Designing a minibinder against an autophagy-related protein from Euplotes crassus

Target sequence: MHSYKNQNPSFEKRRKDCAKVLEKFPDKVPVVCEIKEDSDLPSMEKNMFLLPTAMTAAEFNYIIRKRMKLDETKCLYIFVKSKYLLKADSVMAEVYALRKDLDGYLYVTIAEESTTGSQIC

Starting binder, 65 residues: QSKYELYLRLRKEINRELGEKYQIIFYKPPPGLSPEELEKFEKKSEKEFEEFIDEEVQKALKKLQ

Predicted starting complex, target first:
Amino acid sequence: MHSYKNQNPSFEKRRKDCAKVLEKFPDKVPVVCEIKEDSDLPSMEKNMFLLPTAMTAAEFNYIIRKRMKLDETKCLYIFVKSKYLLKADSVMAEVYALRKDLDGYLYVTIAEESTTGSQIC
Amino acid sequence: QSKYELYLRLRKEINRELGEKYQIIFYKPPPGLSPEELEKFEKKSEKEFEEFIDEEVQKALKKLQ
């Protein structure tokens, strides 16, 4: 798995690409969804999303699971900046406002369930 | 070059920048939908995207005229 920034190293190009899409969809949240290195999760064909402003992290988790065709027994965690676990009721547009990258995209990392009890499933 | 050929070229270009790069979620799916209901819901989103693309191409065509 290679990160979007590694595959697209020009900050100015990423910033311009994000600004273009937001010009066309000013009511969407642009998210780059990356799978944690070490993960056994299947890759997605397209990992870039434009989400409705009212979508919660739980709803986004459901979409990710559907796109990955995951078994219902698998649970996913969604992290921002590879560090901060999103709560299920977090609103993605609010997360975006607080945590977006300087290039305009919100970068999230997904990982499969550990042995802890706090999961979105 | 005919208007139709220009339309197709612009459509292809816009789709490459948007539809081939992004999964665009136009509406939140309601919970508890059957597989058949989800398919209908997804087709509604696909139709919305097609209408958006057509509108963008029409705007681009007007600027060139």
């Amino acid at each position: 798995m290679h990160s979007y920034k590694n595959q697209n190293p020009s900050f100015e190009k990423r910033r311009k690409d994000c600004a273009k899409v937001l010009e066309k969809f000013p009511d969407k949240v642009p998210v780059v969804c990356e799978i944690k290195e070490d993960s056994d999760l299947p890759s997605m064909e397209k990992n870039m999303f434009l989400l409705p402003t009212a979508m919660t992290a739980a709803e986004f988790n459901y979409i990710i699971r559907k796109r990955m065709k995951l078994d219902e027994t698998k649970c996913l965690y969604i992290f921002v900046k590879s560090k901060y676990l999103l709560k299920a009721d977090s609103v993605m547009a609010e997360v975006y406002a607080l945590r977006k990258d300087l290039d305009g995209y919100l970068y999230v990392t997904i990982a499969e369930e550990s042995t802890t009890g706090s999961q979105i499933c | 070059q005919s208007k139709y050929e220009l339309y197709l070229r612009l459509r292809k270009e816009i789709n490459r920048e948007l539809g081939e790069k992004y999964q665009i979620i136009f509406y939140k799916p309601p919970p508890g939908l059957s597989p058949e209901e989800l398919e209908k819901f997804e087709k509604k989103s696909e139709k919305e995207f097609e209408e958006f693309i057509d509108e963008e191409v029409q705007k681009a065509l007007k600027k060139l005229q």

The site on the target centres on a strand, Met48 to Leu51. Around it lie nonpolar side chains such as Val21, Phe25, Pro52 and Ile63, and charged ones such as Lys24, Lys28, Lys46, Glu59 and Arg67. The binder lays the loop between its two helices along this strand. All structures and binding outcomes here are computed, and none is measured. Each mutant is made from the template, the best design so far, and compared with it.

1. Q: Does Q23F/I24E/Y27M hurt the binder's predicted binding? A: Yes, it is predicted to hurt badly, and no reliable complex emerges. In the binder's loop, Gln23 hydrogen-bonds to the target's Lys46 backbone and Arg67, Ile24 rests on the target's Phe25 and Leu50, and Tyr27 grazes its Pro52. A charge against that nonpolar pair is a plausible cost, but the three mutations cannot be separated.

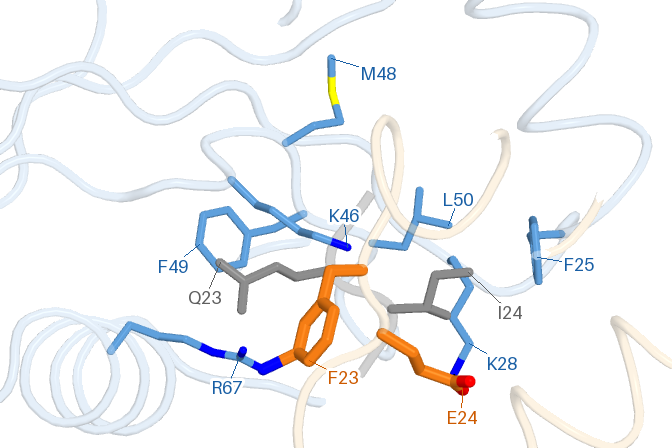
Q23F and I24E near target Phe25, Lys46, Leu50 and Arg67, with old side chains gray, new ones orange and target residues blue. The close-ups each come from a single predicted structure, whose polar contacts are dashed; the text counts only contacts that most of the models share.

2. Q: After I25P, does predicted binding to the target go down? A: Yes, the prediction drops sharply, leaving no trustworthy placement of the binder. Its loop residue Ile25 pairs backbone to backbone with the target's Leu50 and touches Leu51, Pro52 and Ile63. Proline has no amide hydrogen and restricts the backbone, so it probably breaks this pairing.

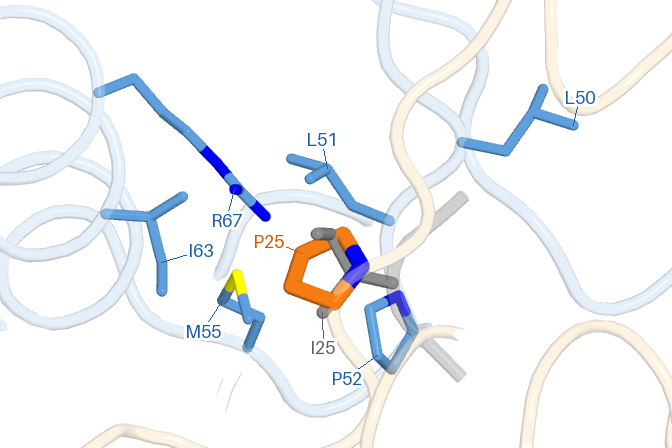
I25P beside target Leu50, Leu51, Pro52 and Ile63.

3. Q: Is modelled binding tighter or looser after G19S/Q23E/Y27R? A: Looser, the model says. Binder Ser19, in the first helix, keeps glycine's backbone hydrogen bond to target Lys46, and binder Arg27 only brushes target Pro52. Binder Glu23 trades glutamine's side-chain hydrogen bonds for a salt bridge to target Arg67, while binder Glu42 loses its own bridge to that arginine. The new charge pair may simply displace the old, though no single mutation can be blamed.

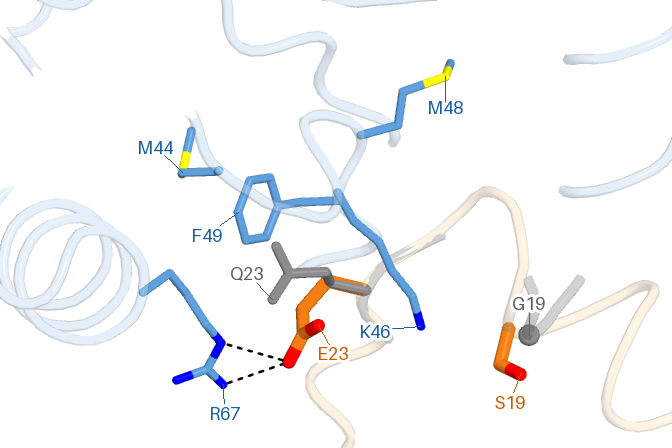
Q23E and G19S near target Lys46, Met48, Phe49 and Arg67.

4. Q: Does Q23V/A60Q weaken predicted binding? A: No, it is predicted to help. Binder Val23 gives up glutamine's side-chain hydrogen bonds but still nestles against the target's Lys46, Phe49 and Arg67 and pairs with the backbone of Met48 and Leu50. Valine favors an extended backbone and may suit this partly nonpolar spot. Binder position 60, in the second helix, makes no lasting contact before or after, so valine is the likelier cause, though it is not tested alone. This mutant becomes the template.

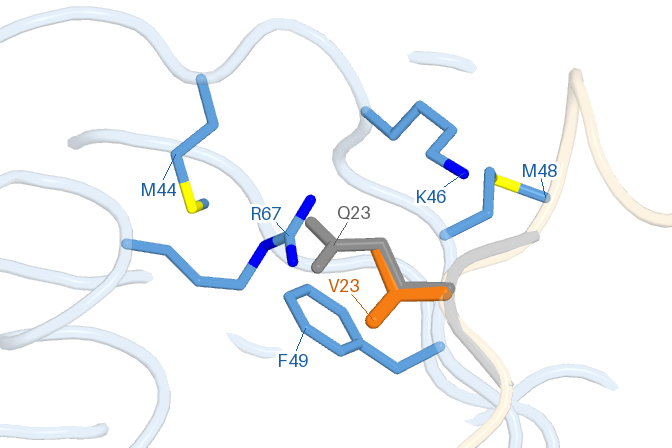
Q23V among target Lys46, Met48, Phe49 and Arg67.

5. Q: With Y22W/I24F, does computed binding fall? A: Yes, computed binding falls a long way. The binder's loop residue Tyr22 sits among the target's Val21, Met48, Leu50 and Tyr105. Tryptophan also reaches Pro30 and Phe49 there, but loses the hydrogen bonds to Tyr105 and Lys46. Binder Phe24 keeps isoleucine's partners. The loop's backbone bonds to target Lys28 disappear, suggesting that the added bulk shifts it.

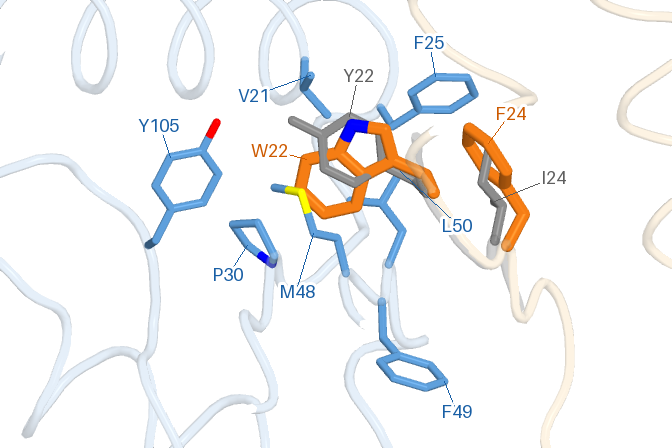
Y22W and I24F against target Val21, Phe25, Leu50 and Tyr105.

6. Q: Tighter or looser predicted binding after G19W/K28I? A: Looser, by prediction. Binder Trp19 adds nothing to the backbone bond with target Lys46. In the binder's loop, Ile28 lies against the target's Pro52, Ala54, Met55 and Glu59, but lacks lysine's salt bridge to Glu59 and hydrogen bond to the Ala54 backbone. Nonpolar contact seems a poor substitute here, although the tryptophan may share the blame.

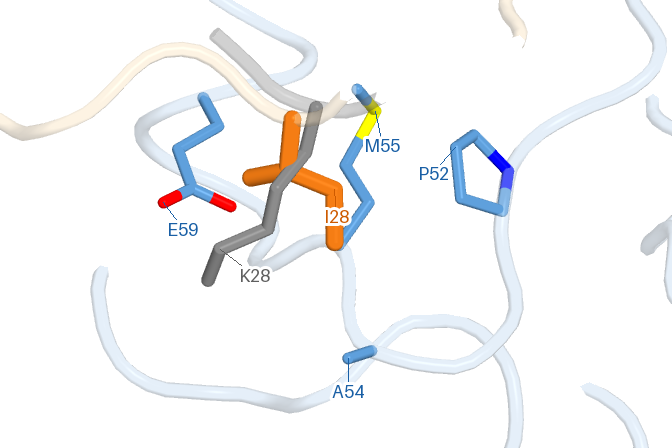
K28I next to target Pro52, Ala54, Met55 and Glu59.

7. Q: Does E42D hurt modelled binding? A: No, modelled binding is essentially unchanged. In this template Glu42, on the binder's second helix, has no stable partner, whereas aspartate forms a salt bridge to target Lys66. Exposed charge pairs compete with water and may add little, and other polar contacts lapse meanwhile. The template stays.

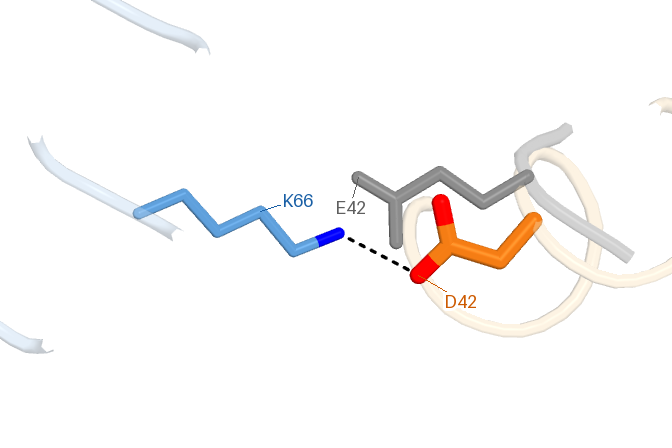
E42D near target Lys66.

8. Q: Does predicted binding go down after K21L? A: No, the prediction stays about level. Lys21, in the binder's first helix, hydrogen-bonds to the target's Tyr4, forms a salt bridge with Asp17 and leans on Met48. Leucine only skims the target's Lys46 and Met48, so those polar links appear dispensable. The mutation is not kept.

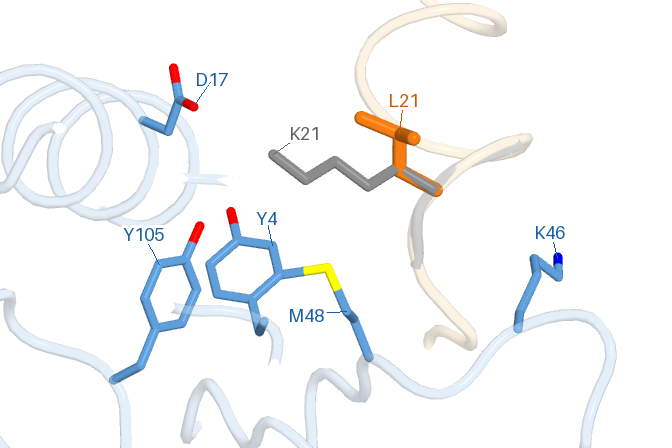
K21L near target Tyr4, Asp17, Lys46 and Met48.

9. Q: Is computed binding tighter or looser with F26Y? A: Tighter, as computed. The binder's loop residue Phe26 touches target Phe25 and makes a backbone hydrogen bond to target Lys28. Tyrosine instead lies against that lysine, which binder Ile24 now touches too. A ring with a polar tip may suit a side chain with a greasy stem and charged end. This mutant becomes the template.

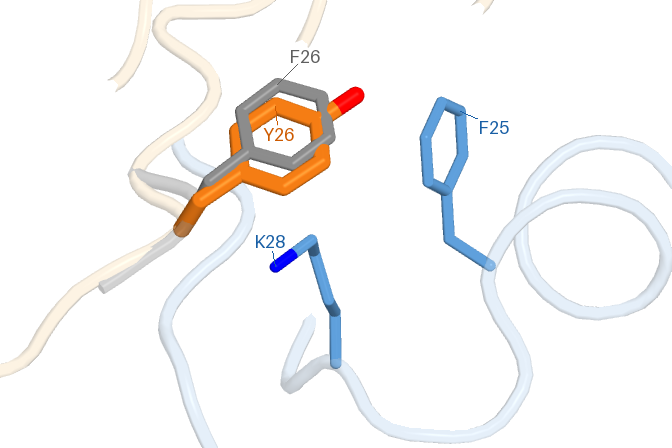
F26Y beside target Phe25 and Lys28.

10. Q: Does Y22F/Y26V/Y27K harm predicted binding? A: Yes, the predicted harm is large. Binder Phe22 stays in its pocket but cannot hydrogen-bond to target Tyr105. Binder Val26 offers target Lys28 only a backbone bond, binder Lys27 hardly reaches target Pro52, and binder Ile24 loses the target's Phe25 and Lys28. The loop seems less well seated, but the cause is not isolated.

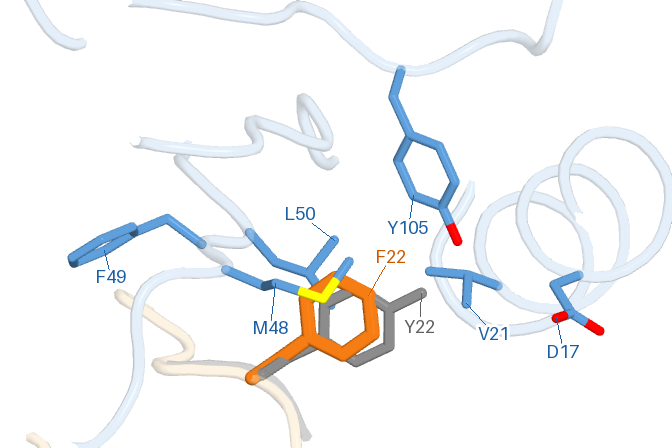
Y22F among target Val21, Met48, Phe49, Leu50 and Tyr105.

11. Q: After Y26V/Y27K, does modelled binding decline? A: Yes, modelled binding declines steeply, with no dependable complex. This loop pair is therefore damaging even with binder Tyr22 intact. It removes the ring lying on target Lys28 and adds a positive charge where binder Tyr27 has no steady partner. Either change could be responsible.

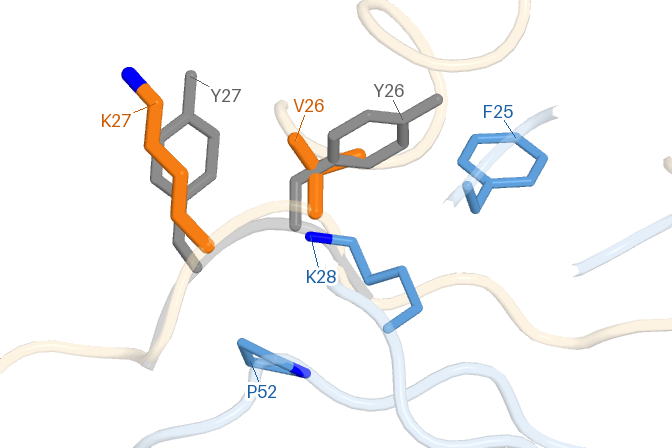
Y26V and Y27K near target Phe25, Lys28 and Pro52.

12. Q: Tighter or looser after I24V, according to the prediction? A: Neither, really, is predicted. Valine in the binder's loop touches the same target residues as isoleucine, Phe25, Lys28 and Leu50. Both are branched and nonpolar, and the extra carbon seems unnecessary. The template keeps isoleucine.

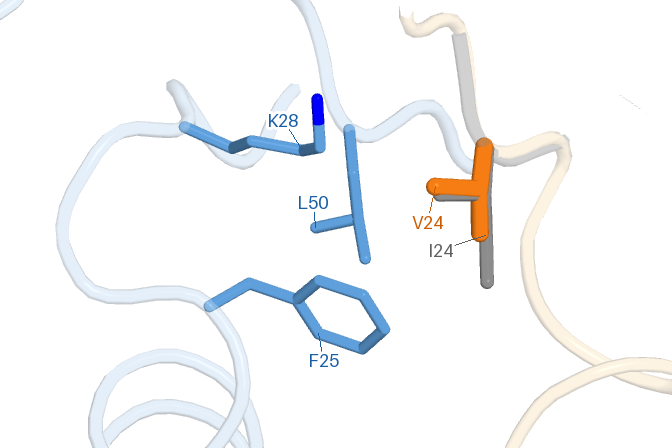
I24V against target Phe25, Lys28 and Leu50.

13. Q: Does Y22E/Y26W hurt computed binding? A: Yes, the computed loss is severe, and the binder finds no credible position. Glutamate replaces the binder ring held by the target's Val21, Met48, Leu50 and Tyr105, and burying a charge there is probably costly. Tryptophan enlarges the ring next to target Lys28, but its share is unknown.

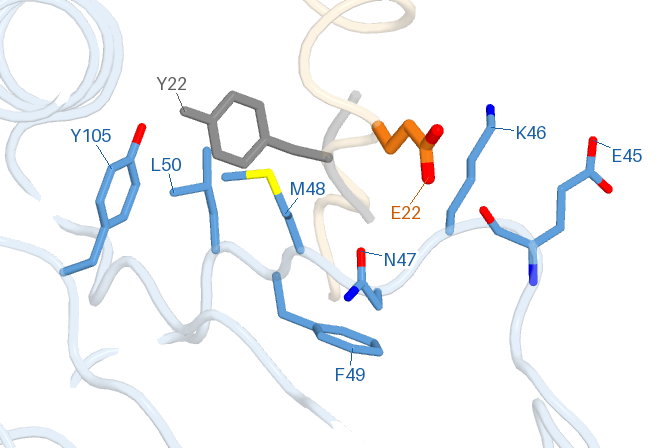
Y22E near target Met48, Phe49, Leu50 and Tyr105.

14. Q: With Y22M/K28E, does predicted binding drop? A: Yes, the predicted drop is large. Binder Met22 keeps the target's Val21, Met48 and Leu50 but loses all contact with Tyr105. Binder Glu28 puts a negative charge near target Glu59, where lysine makes a salt bridge. A poorly filled pocket and charge repulsion could both contribute.

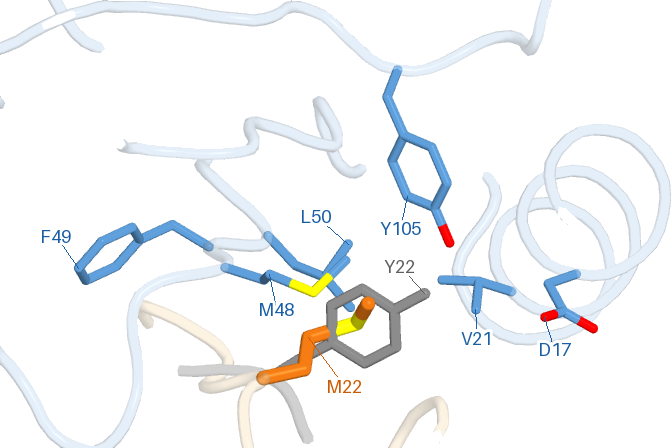
Y22M among target Val21, Met48, Leu50 and Tyr105.

15. Q: Is modelled binding tighter or looser after V23A/F52M? A: Much looser in the model. Binder Ala23 preserves the backbone pairing but no longer reaches target Arg67. On the binder's second helix, Phe52 covers the target's Lys24 and Phe25, while methionine holds neither, and binder Glu56 loses its salt bridge to Lys24. Thinner packing at either position could explain the result.

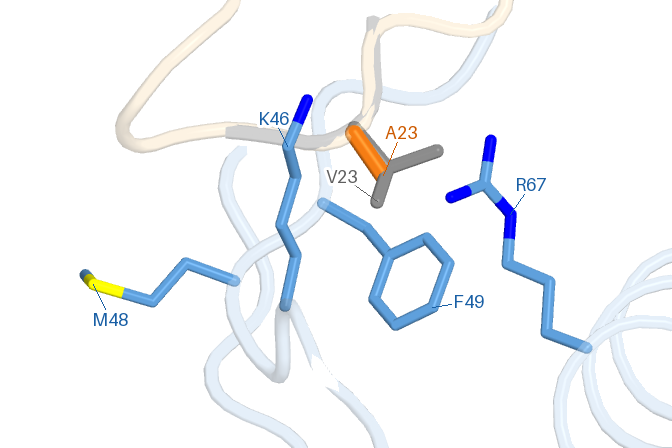
V23A beside target Lys46, Met48, Phe49 and Arg67.

16. Q: Does Y22F alone hurt predicted binding? A: No, predicted binding hardly changes. The binder's phenylalanine keeps tyrosine's packing partners and adds target Phe49, without the hydrogen bond to target Tyr105. The ring evidently matters more than its hydroxyl, consistent with the other two mutations driving the loss in mutant 10. The template keeps tyrosine.

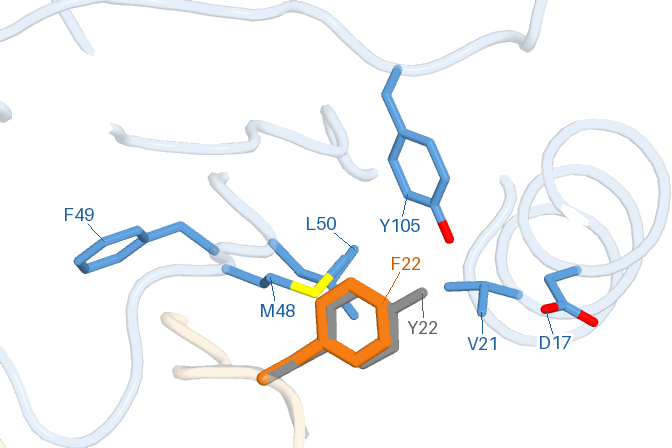
Y22F with target Val21, Met48, Phe49, Leu50 and Tyr105.

17. Q: After L18F/I24V/L33M, does computed binding go down? A: No, computed binding goes up instead. In the binder's first helix, Leu18 touches only target Phe25, whereas phenylalanine also covers Val21 and Lys24. In the binder's loop, Met33 keeps leucine's backbone bond to target Tyr62 and adds packing against it, and Val24 keeps isoleucine's contacts. Since I24V alone is neutral, the gain probably comes from wider nonpolar contact at 18, 33 or both. This mutant becomes the template.

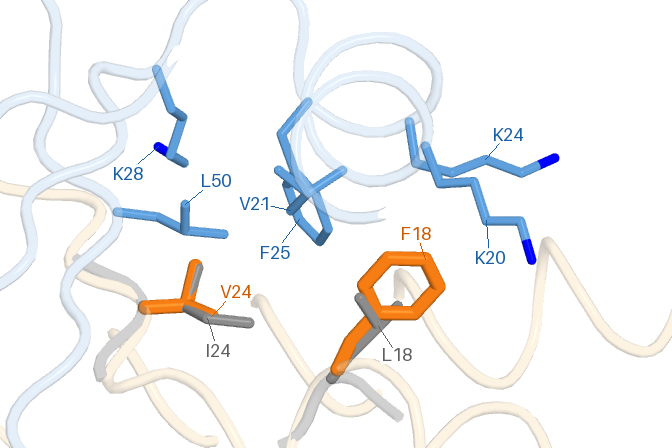
I24V and L18F against target Val21, Lys24, Phe25, Lys28 and Leu50.

18. Q: Tighter or looser predicted binding with Y27K? A: Far looser, by prediction. The binder's Tyr27 only grazes the target's Pro52 and Met55, and lysine still grazes Pro52, so its own contacts explain little. Neighbouring binder residues suffer, with Val24 losing target Lys28, Ile25 losing target Phe49, and Lys28 losing its bond to target Ala54. Tyrosine may help shape the loop, and its replacement could also account for mutants 10 and 11. The template stays.

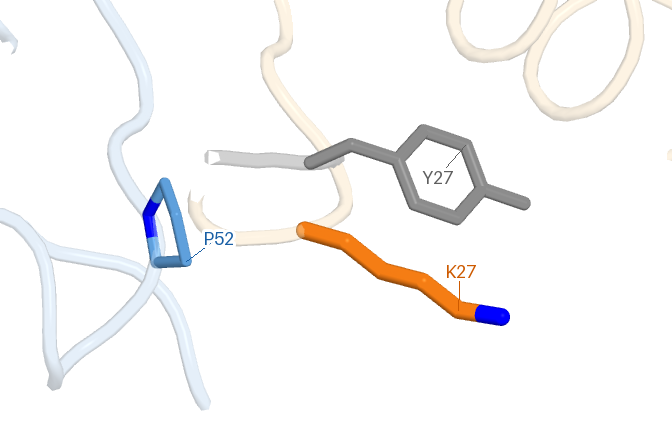
Y27K near target Pro52.

The best design is mutant 17, which carries L18F/Q23V/I24V/F26Y/L33M/A60Q relative to the start. It is predicted to bind far better than the starting binder, with a confidently modelled interface.

Final binder sequence: QSKYELYLRLRKEINREFGEKYVVIYYKPPPGMSPEELEKFEKKSEKEFEEFIDEEVQKQLKKLQ

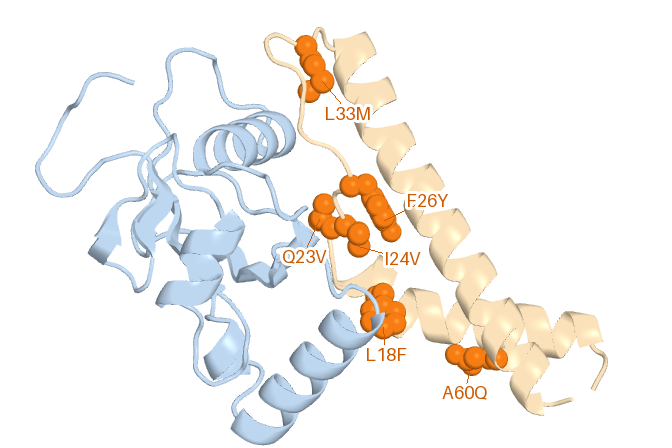
The whole final complex, with the target pale blue, the binder pale orange and side chains that differ from the start as orange spheres.

For this target, the predictions favor an extended binder loop whose residues 23 and 25 pair with the backbone of the target's Met48 and Leu50. Along that loop they favor tyrosine or phenylalanine at 22, valine at 23, valine or isoleucine at 24, isoleucine at 25, and tyrosine at both 26 and 27. The best design also has lysine at 28 facing target Glu59, phenylalanines at 18 and 52 over target Lys24 and Phe25, and methionine at 33 against target Tyr62, though these are varied only in combination. The polar contacts of binder positions 21 and 42 seem to matter little.

The predictions most clearly disfavor proline at binder position 25 and lysine at 27. Combined mutants also caution against a negative charge at 22, 24 or 28, oversized rings at 22 and 24, and giving up packing at 23, 26 or 52.